The target was a Roadblock/LAMTOR2 domain-containing protein: MANHIITGLVDGESILSAALCDADGFTIERTSTDFSPNFLHEILDYSDKSDLVTIVGENYSIVISKVETGHIVIIQTPNGGNLGKARMKLSKACKEIVPYL

The starting design was a 74-residue minibinder: SKAVPISDVPEEQRKDFESFIKTNPPTYTASAEKGGKTRHYKIYQHKYKGEKYALAVDKETGNKYALKVKKFLQ

The two are predicted to dock like this:
Amino acid sequence: MANHIITGLVDGESILSAALCDADGFTIERTSTDFSPNFLHEILDYSDKSDLVTIVGENYSIVISKVETGHIVIIQTPNGGNLGKARMKLSKACKEIVPYL
Amino acid sequence: SKAVPISDVPEEQRKDFESFIKTNPPTYTASAEKGGKTRHYKIYQHKYKGEKYALAVDKETGNKYALKVKKFLQ
Repeated sequence: MANHIITGLVDGESILSAALCDADGFTIERTSTDFSPNFLHEILDYSDKSDLVTIVGENYSIVISKVETGHIVIIQTPNGGNLGKARMKLSKACKEIVPYL
Repeated sequence: SKAVPISDVPEEQRKDFESFIKTNPPTYTASAEKGGKTRHYKIYQHKYKGEKYALAVDKETGNKYALKVKKFLQ
């Protein structure tokens, strides 16, 4: 059932792709096979285990959020899109997914 | 793999990484949030002797870090 929460994030507008990873970085669910940005949180994490990481690339952005279980939800967002809406959906999904993990 | 301070990287590799950072624009930027505080990084994607690296520069401190990665972010 975690899959429904992950696929439900994708709206084709504020969120283009989504993925769920375990604490070790292995992908559990993903909406696209090309979406695997989990390695980059390690650069940003060694300075205090960040709650949320935003990566702005040339073609799109990545937002990474930790779930209280130690899992990670990752979304791909368009540059210049509604980041506030994407972050709100991400935050809600991180809370709603907990029972299924 | 874990990111390491660039000072912990062998001298020839460190010189190559520093040169790349000086002569190339960052590939992307990142921000990391914890407890209401945000840190900002410039990230460089660089190959060295067949291996892929993400090189990070903390915008506030200037500290540099290197992480060996399997894939580059597009």

All structures and binding effects described here were computed, and none was measured.

The site had two parts. The target's strand from Asp51 to Val56 paired, backbone to backbone, with the binder's first strand. Beside it, a target helix offered Leu40, Ile43, Leu44 and Tyr46 for side-chain packing. Salt bridges joined binder Glu33 to target Arg87 and binder Lys34 to target Asp51. Each variant was made from, and compared with, the incumbent, meaning the best design up to that point.

## Variant 1: A32S, R39H, L67I

The predicted effect of A32S, R39H and L67I on binding was an impairment. On the binder's fourth strand, Ile67 kept leucine's contact with target Ile43 and added Glu42. Binder Ser32, like alanine, only grazed the target, and position 39 made no lasting contact either way. Binder Gln74 lost its backbone hydrogen bond to target Tyr60, but no single replacement could be blamed. The starting design stayed.

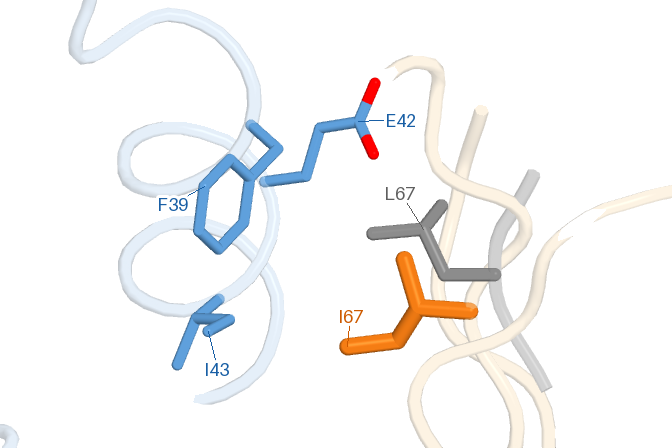
L67I beside target Phe39, Glu42 and Ile43, with the old side chain gray, the new one orange and target residues blue. Each close-up shows one of several predicted models, with close polar atoms joined by dashes; the text goes by what most predictions agree on, which may be fewer bonds.

## Variant 2: A32Q, E33Q

With A32Q and E33Q in the binder's first strand, affinity was predicted to fall. Gln32 packed against target Ser50 and Val53. Gln33 preserved the backbone pairing but, being neutral, gave up the salt bridge to target Arg87, a plausible cost. Hydrogen bonds to target Lys49 and Tyr60 also disappeared, and both replacements were dropped.

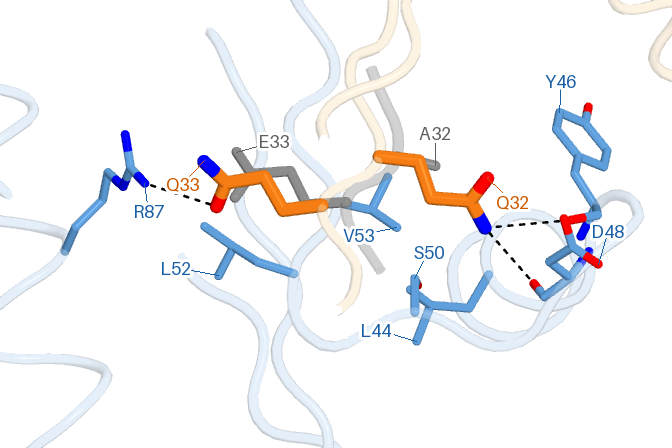
E33Q and A32Q with target Ser50, Leu52, Val53 and Arg87.

## Variant 3: A3V, S31A, L67Q

The modelled interaction of the A3V, S31A and L67Q variant gained strength over the incumbent. In a binder loop, Val3 lay against target Asp45 and Tyr46, where alanine had met Ile43 and Tyr46. Binder Gln67 traded packing on target Ile43 for a hydrogen bond to the Glu42 backbone. Binder Ala31 kept the main-chain bond to target Thr54, which needs no serine hydroxyl. All three were carried forward.

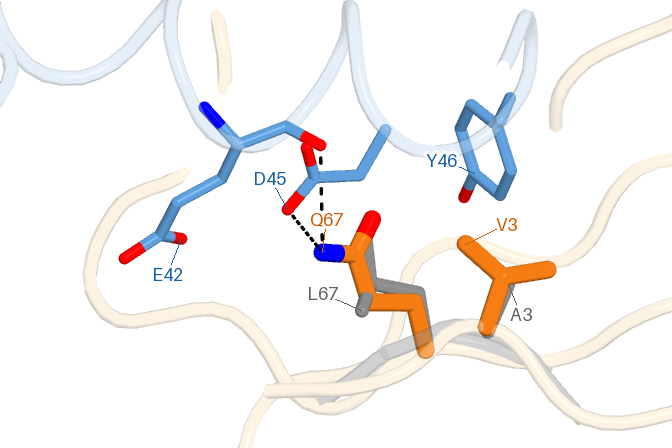
L67Q and A3V with target Glu42, Asp45 and Tyr46, the old binder laid onto the new pose.

## Variant 4: A54E, K68G, L73K

A54E, K68G and L73K were flagged as giving much looser predicted binding. Binder Leu73 had rested on target Phe39 and Leu40, whereas binder Ala54 and Lys68 had only brushed the helix. The variant could not be placed reliably, leaving no new contacts to inspect. Charges near a hydrophobic patch, or a flexible glycine within a strand, may have been responsible. None was kept.

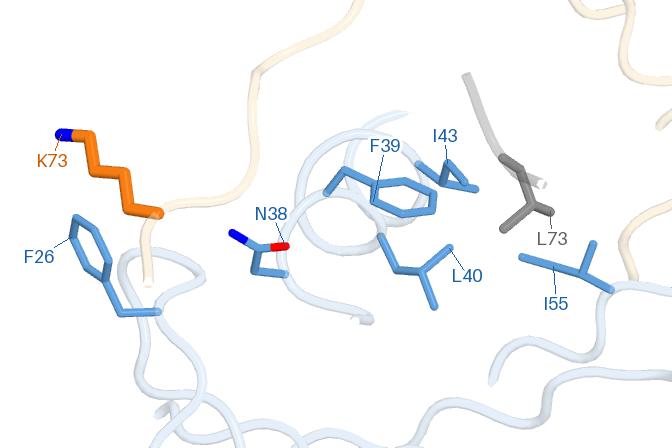
L73K near target Phe39, Leu40 and Ile43, the variant laid onto the earlier design's pose.

## Variant 5: Y28F, Q74N

Edited by Y28F and Q74N, the binder was expected to bind more strongly. On its first strand, Tyr28 had contacted target Ile55, while Phe28 reached Val56 and Gly57 too, perhaps because the ring settled better without a hydroxyl. The binder's own Ile43 gained contact with target Leu40 and Leu44, although its shorter Asn74 now scarcely reached target Tyr60. Both replacements joined the incumbent.

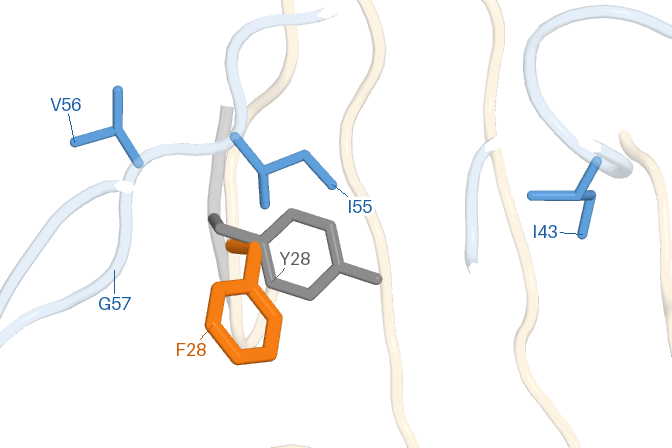
Y28F with target Ile55, Val56 and Gly57.

## Variant 6: Y41R

One change was made to the binder's second strand, Y41R, and the computed outcome was a decline. Arginine retained tyrosine's packing and hydrogen bond with target Leu44 and added a bond to the target's Ile43 backbone, so the contacts did not explain the result. A flexible, charged chain may suit this nonpolar spot less well than a ring. Tyr41 stayed.

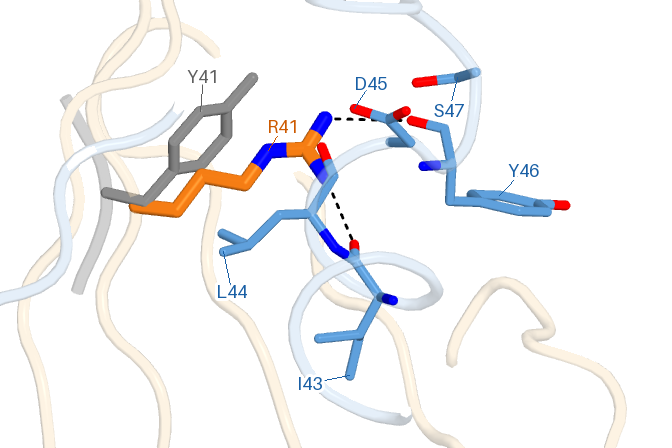
Y41R with target Ile43, Leu44 and Ser47.

## Variant 7: A31T, Q67L, N74Q

For A31T, Q67L and N74Q, the prediction was a probable wash. Binder Leu67 exchanged a hydrogen bond to target Glu42 for packing against Phe39 and Ile43, possibly an even trade. Binder Thr31 maintained the backbone bond to target Thr54, and binder Gln74 made only glancing contact. The incumbent was unchanged.

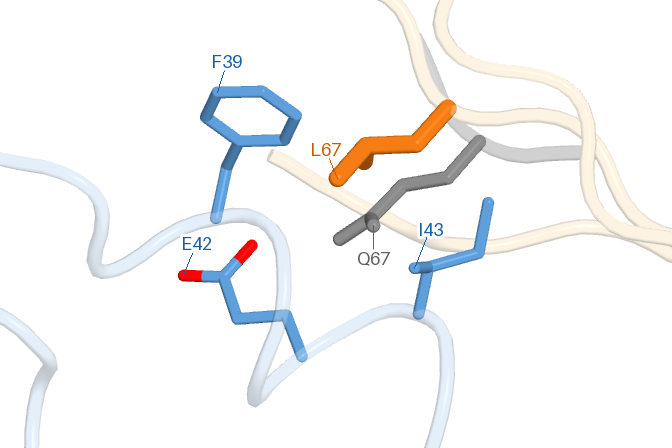
Q67L with target Phe39, Glu42 and Ile43.

## Variant 8: E33V, F72H

When the binder carried E33V and F72H, its predicted affinity fell sharply. No trustworthy pose emerged. Binder Glu33 had paired with target Asp51 and Leu52 and formed a salt bridge to Arg87 that valine cannot make. Binder Phe72 had no stable target contact, though replacing it could have disturbed the binder itself. Both replacements were discarded.

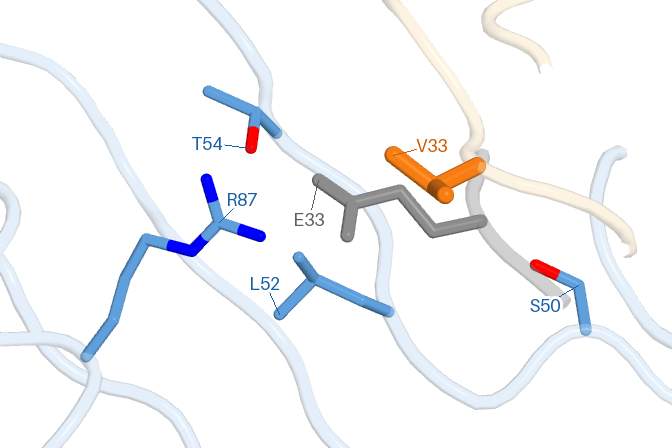
E33V with target Leu52, Thr54 and Arg87.

## Variant 9: V3D, A30F

The computed interaction of the V3D and A30F variant lost a great deal of strength, and its placement was uncertain. Binder Ala30 had been tucked against target Leu44 and Ile55, where a phenyl ring may not fit. Binder Val3 had touched target Glu42, Ile43 and Tyr46, so aspartate would bring an acid near both a like charge and nonpolar surface. Neither was retained.

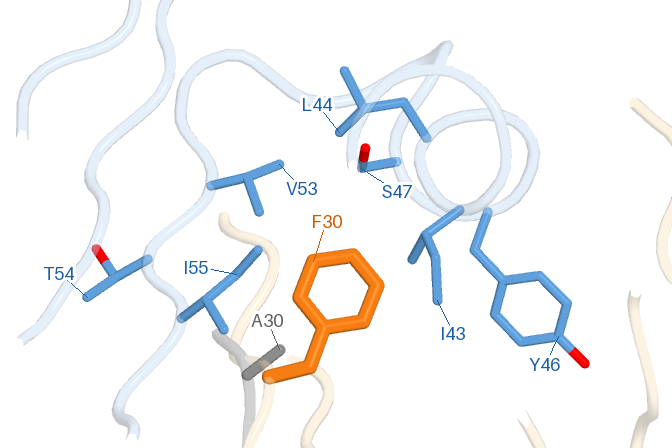
A30F with target Leu44, Val53 and Ile55.

## Variant 10: V3A

V3A alone was flagged as looser than the incumbent in prediction. Where valine had spanned target Glu42, Ile43 and Tyr46, alanine only skimmed Tyr46. This reversal isolated one replacement from variant 3 and suggested that valine's extra carbons supplied useful packing. The binder kept Val3.

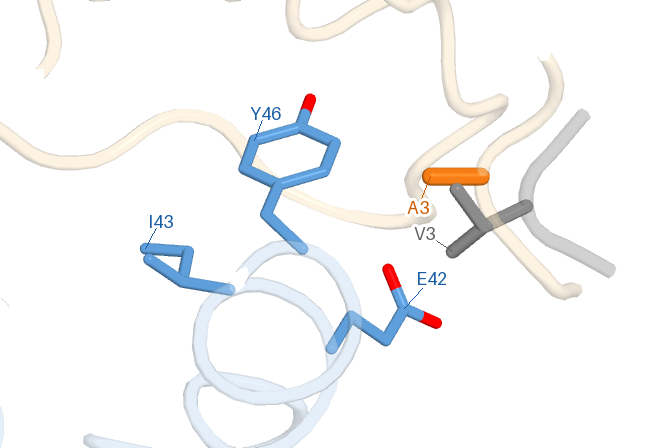
V3A with target Glu42, Ile43 and Tyr46.

## Variant 11: F28W

With F28W, the binder was predicted to hold the target more strongly. The larger ring kept its contacts with target Ile55, Val56 and Gly57 and extended to Phe39 and Leu40. Spanning strand and helix plausibly helped, as may new packing by binder residues 32 to 34 against target Val53, Leu52 and Ser50. Trp28 entered the incumbent.

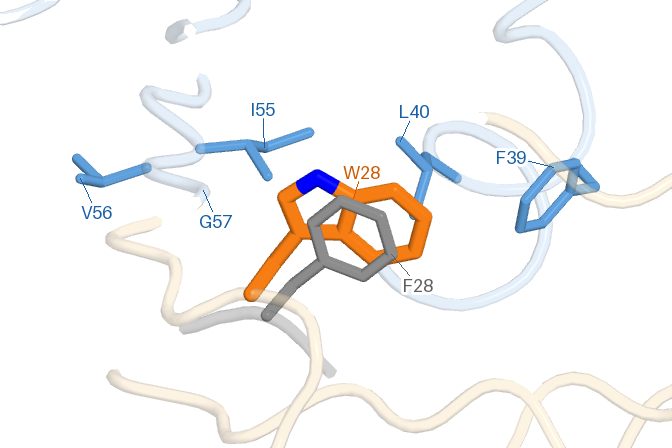
F28W with target Phe39, Leu40, Ile55, Val56 and Gly57.

## Variant 12: V3A, W28F, T29Y

The binder received V3A, W28F and T29Y, and the modelled outcome was a steep decline. Binder Ala3 retained only target Tyr46, and binder Phe28 only target Ile55, while the backbone bond from position 29 to target Val56 survived. V3A had already been costly alone, but the share owed to each of the others could not be separated. The incumbent stood.

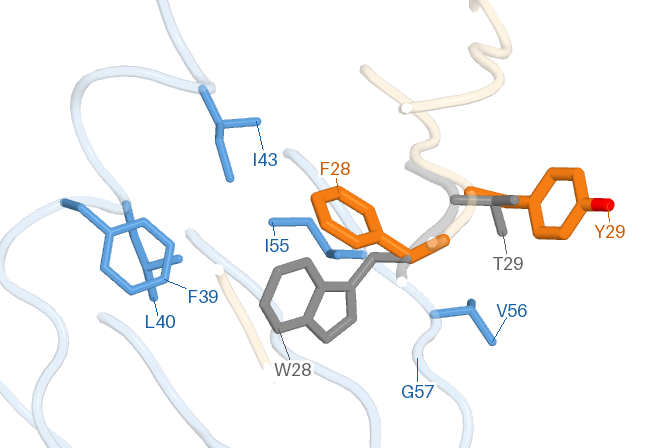
W28F and T29Y with target Phe39, Leu40, Ile55 and Val56.

## Variant 13: R39N

R39N, on the binder's second strand, gave a predicted impairment. In this incumbent, arginine lay against target Asp48, whereas asparagine found no consistent partner. Arginine's length and positive charge probably suited that acidic loop, although contacts also shifted elsewhere. The binder kept Arg39.

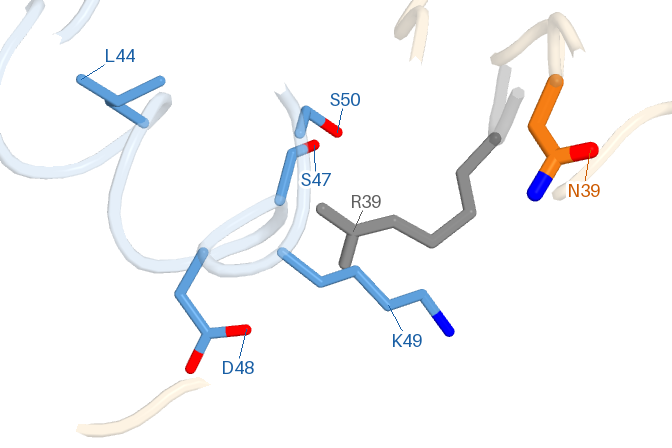
R39N with target Ser47, Asp48 and Lys49.

## Variant 14: E33D, K71E

With E33D and K71E, the binder's affinity was expected to drop. Asp33 kept the charge and backbone pairing but lost the packing on target Leu52 and the bridge to Arg87, presumably because it is one carbon shorter. Binder Lys34 also lost its bridge to target Asp51. Binder position 71 hardly met target Phe39 either way, though its charge reversal may have mattered. Both replacements were dropped.

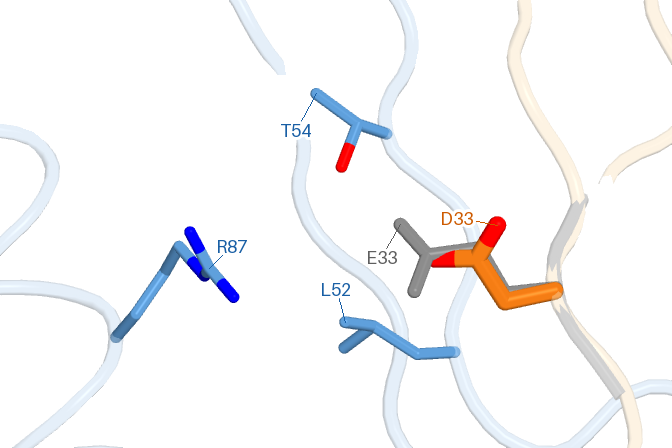
E33D with target Leu52, Thr54 and Arg87.

## Variant 15: A32I, K34R

The predicted interaction of the A32I and K34R variant was far weaker than the incumbent's. Binder Ile32 added target Leu44 to alanine's contact with Val53. Binder Arg34 still lay along target Lys49 and Ser50 but lacked the bridge to Asp51. Binder Val3 and Pro5 lost helix contacts, hinting that added bulk had disturbed the wider fit. Neither replacement was kept.

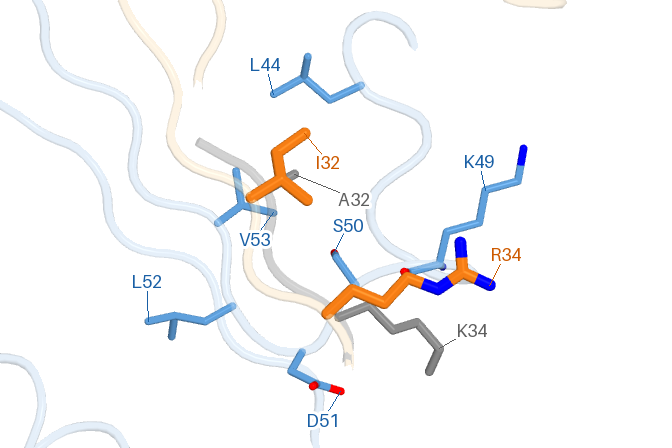
K34R and A32I with target Leu44, Lys49, Ser50, Asp51 and Val53.

## Variant 16: W28F, T29V, Q67M

W28F, T29V and Q67M were flagged as giving tighter predicted binding. Binder Phe28 gave up tryptophan's reach to target Phe39 and Leu40, but binder Met67 covered target Phe39, Glu42 and Ile43 in place of glutamine's hydrogen bond. Binder Val29 kept the backbone bond to target Val56, and valine generally favors strands. These may have outweighed the smaller ring, though neither was tested alone. All three were carried forward.

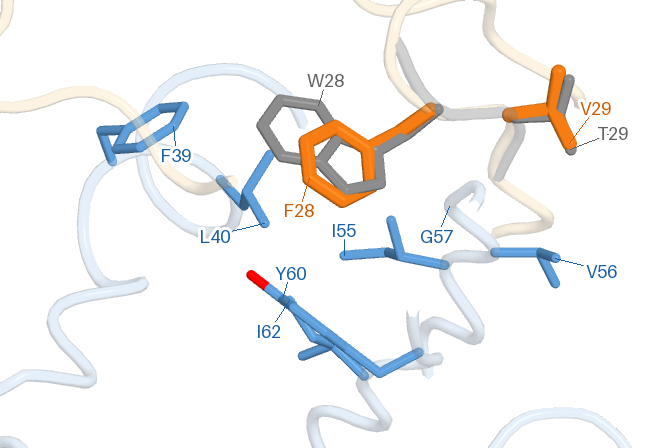
W28F and T29V with target Phe39, Leu40, Ile55, Val56 and Gly57.

## Variant 17: V3R

Edited by V3R, the binder was predicted to bind much less strongly. Arginine stayed against target Tyr46 and bonded to its backbone, but lost valine's contacts with Glu42 and Ile43. The binder shifted, shedding packing on target Val53, Ile55 and Val56. New contacts, including a bridge from binder Glu33 to target Arg87, apparently could not compensate. Val3 stayed.

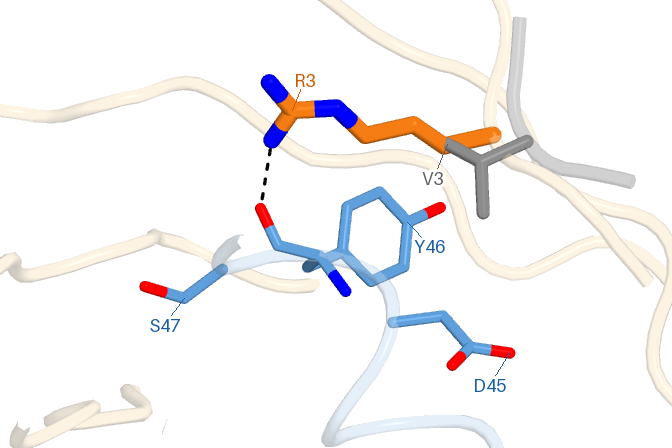
V3R with target Asp45, Tyr46 and Ser47, the old binder laid onto the new pose.

## The resulting design

Variant 16 was the best overall, with far better predicted binding than the start. It carried A3V, Y28F, T29V, S31A, L67M and Q74N: SKVVPISDVPEEQRKDFESFIKTNPPTFVAAAEKGGKTRHYKIYQHKYKGEKYALAVDKETGNKYAMKVKKFLN

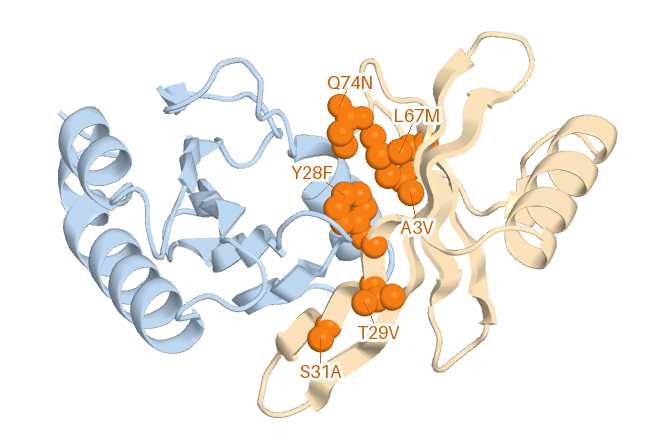
The final complex, with the target pale blue, the binder pale orange and side chains that differ from the start as orange spheres.

Along the target's strand, the predictions favored backbone pairing through binder positions 29, 31 and 33, with phenylalanine or tryptophan at 28 and small alanines at 30 and 32. At the polar end they favored binder Glu33, Lys34 and Arg39. The last two formed salt bridges to target Asp51 and Asp48, while the bridge to Arg87 was absent from the final model and so appeared dispensable.

Over the target's helix, they favored largely hydrophobic cover from binder Val3, Tyr41, Ile43, Met67 and Leu73, although position 67 also accommodated glutamine. The clearest things to avoid, each tested alone, were alanine or arginine at binder position 3, arginine at 41 and asparagine at 39. Bulk at 30 or 32, replacement of Glu33 and charge at 73 were also disfavored, but only in combination with other changes.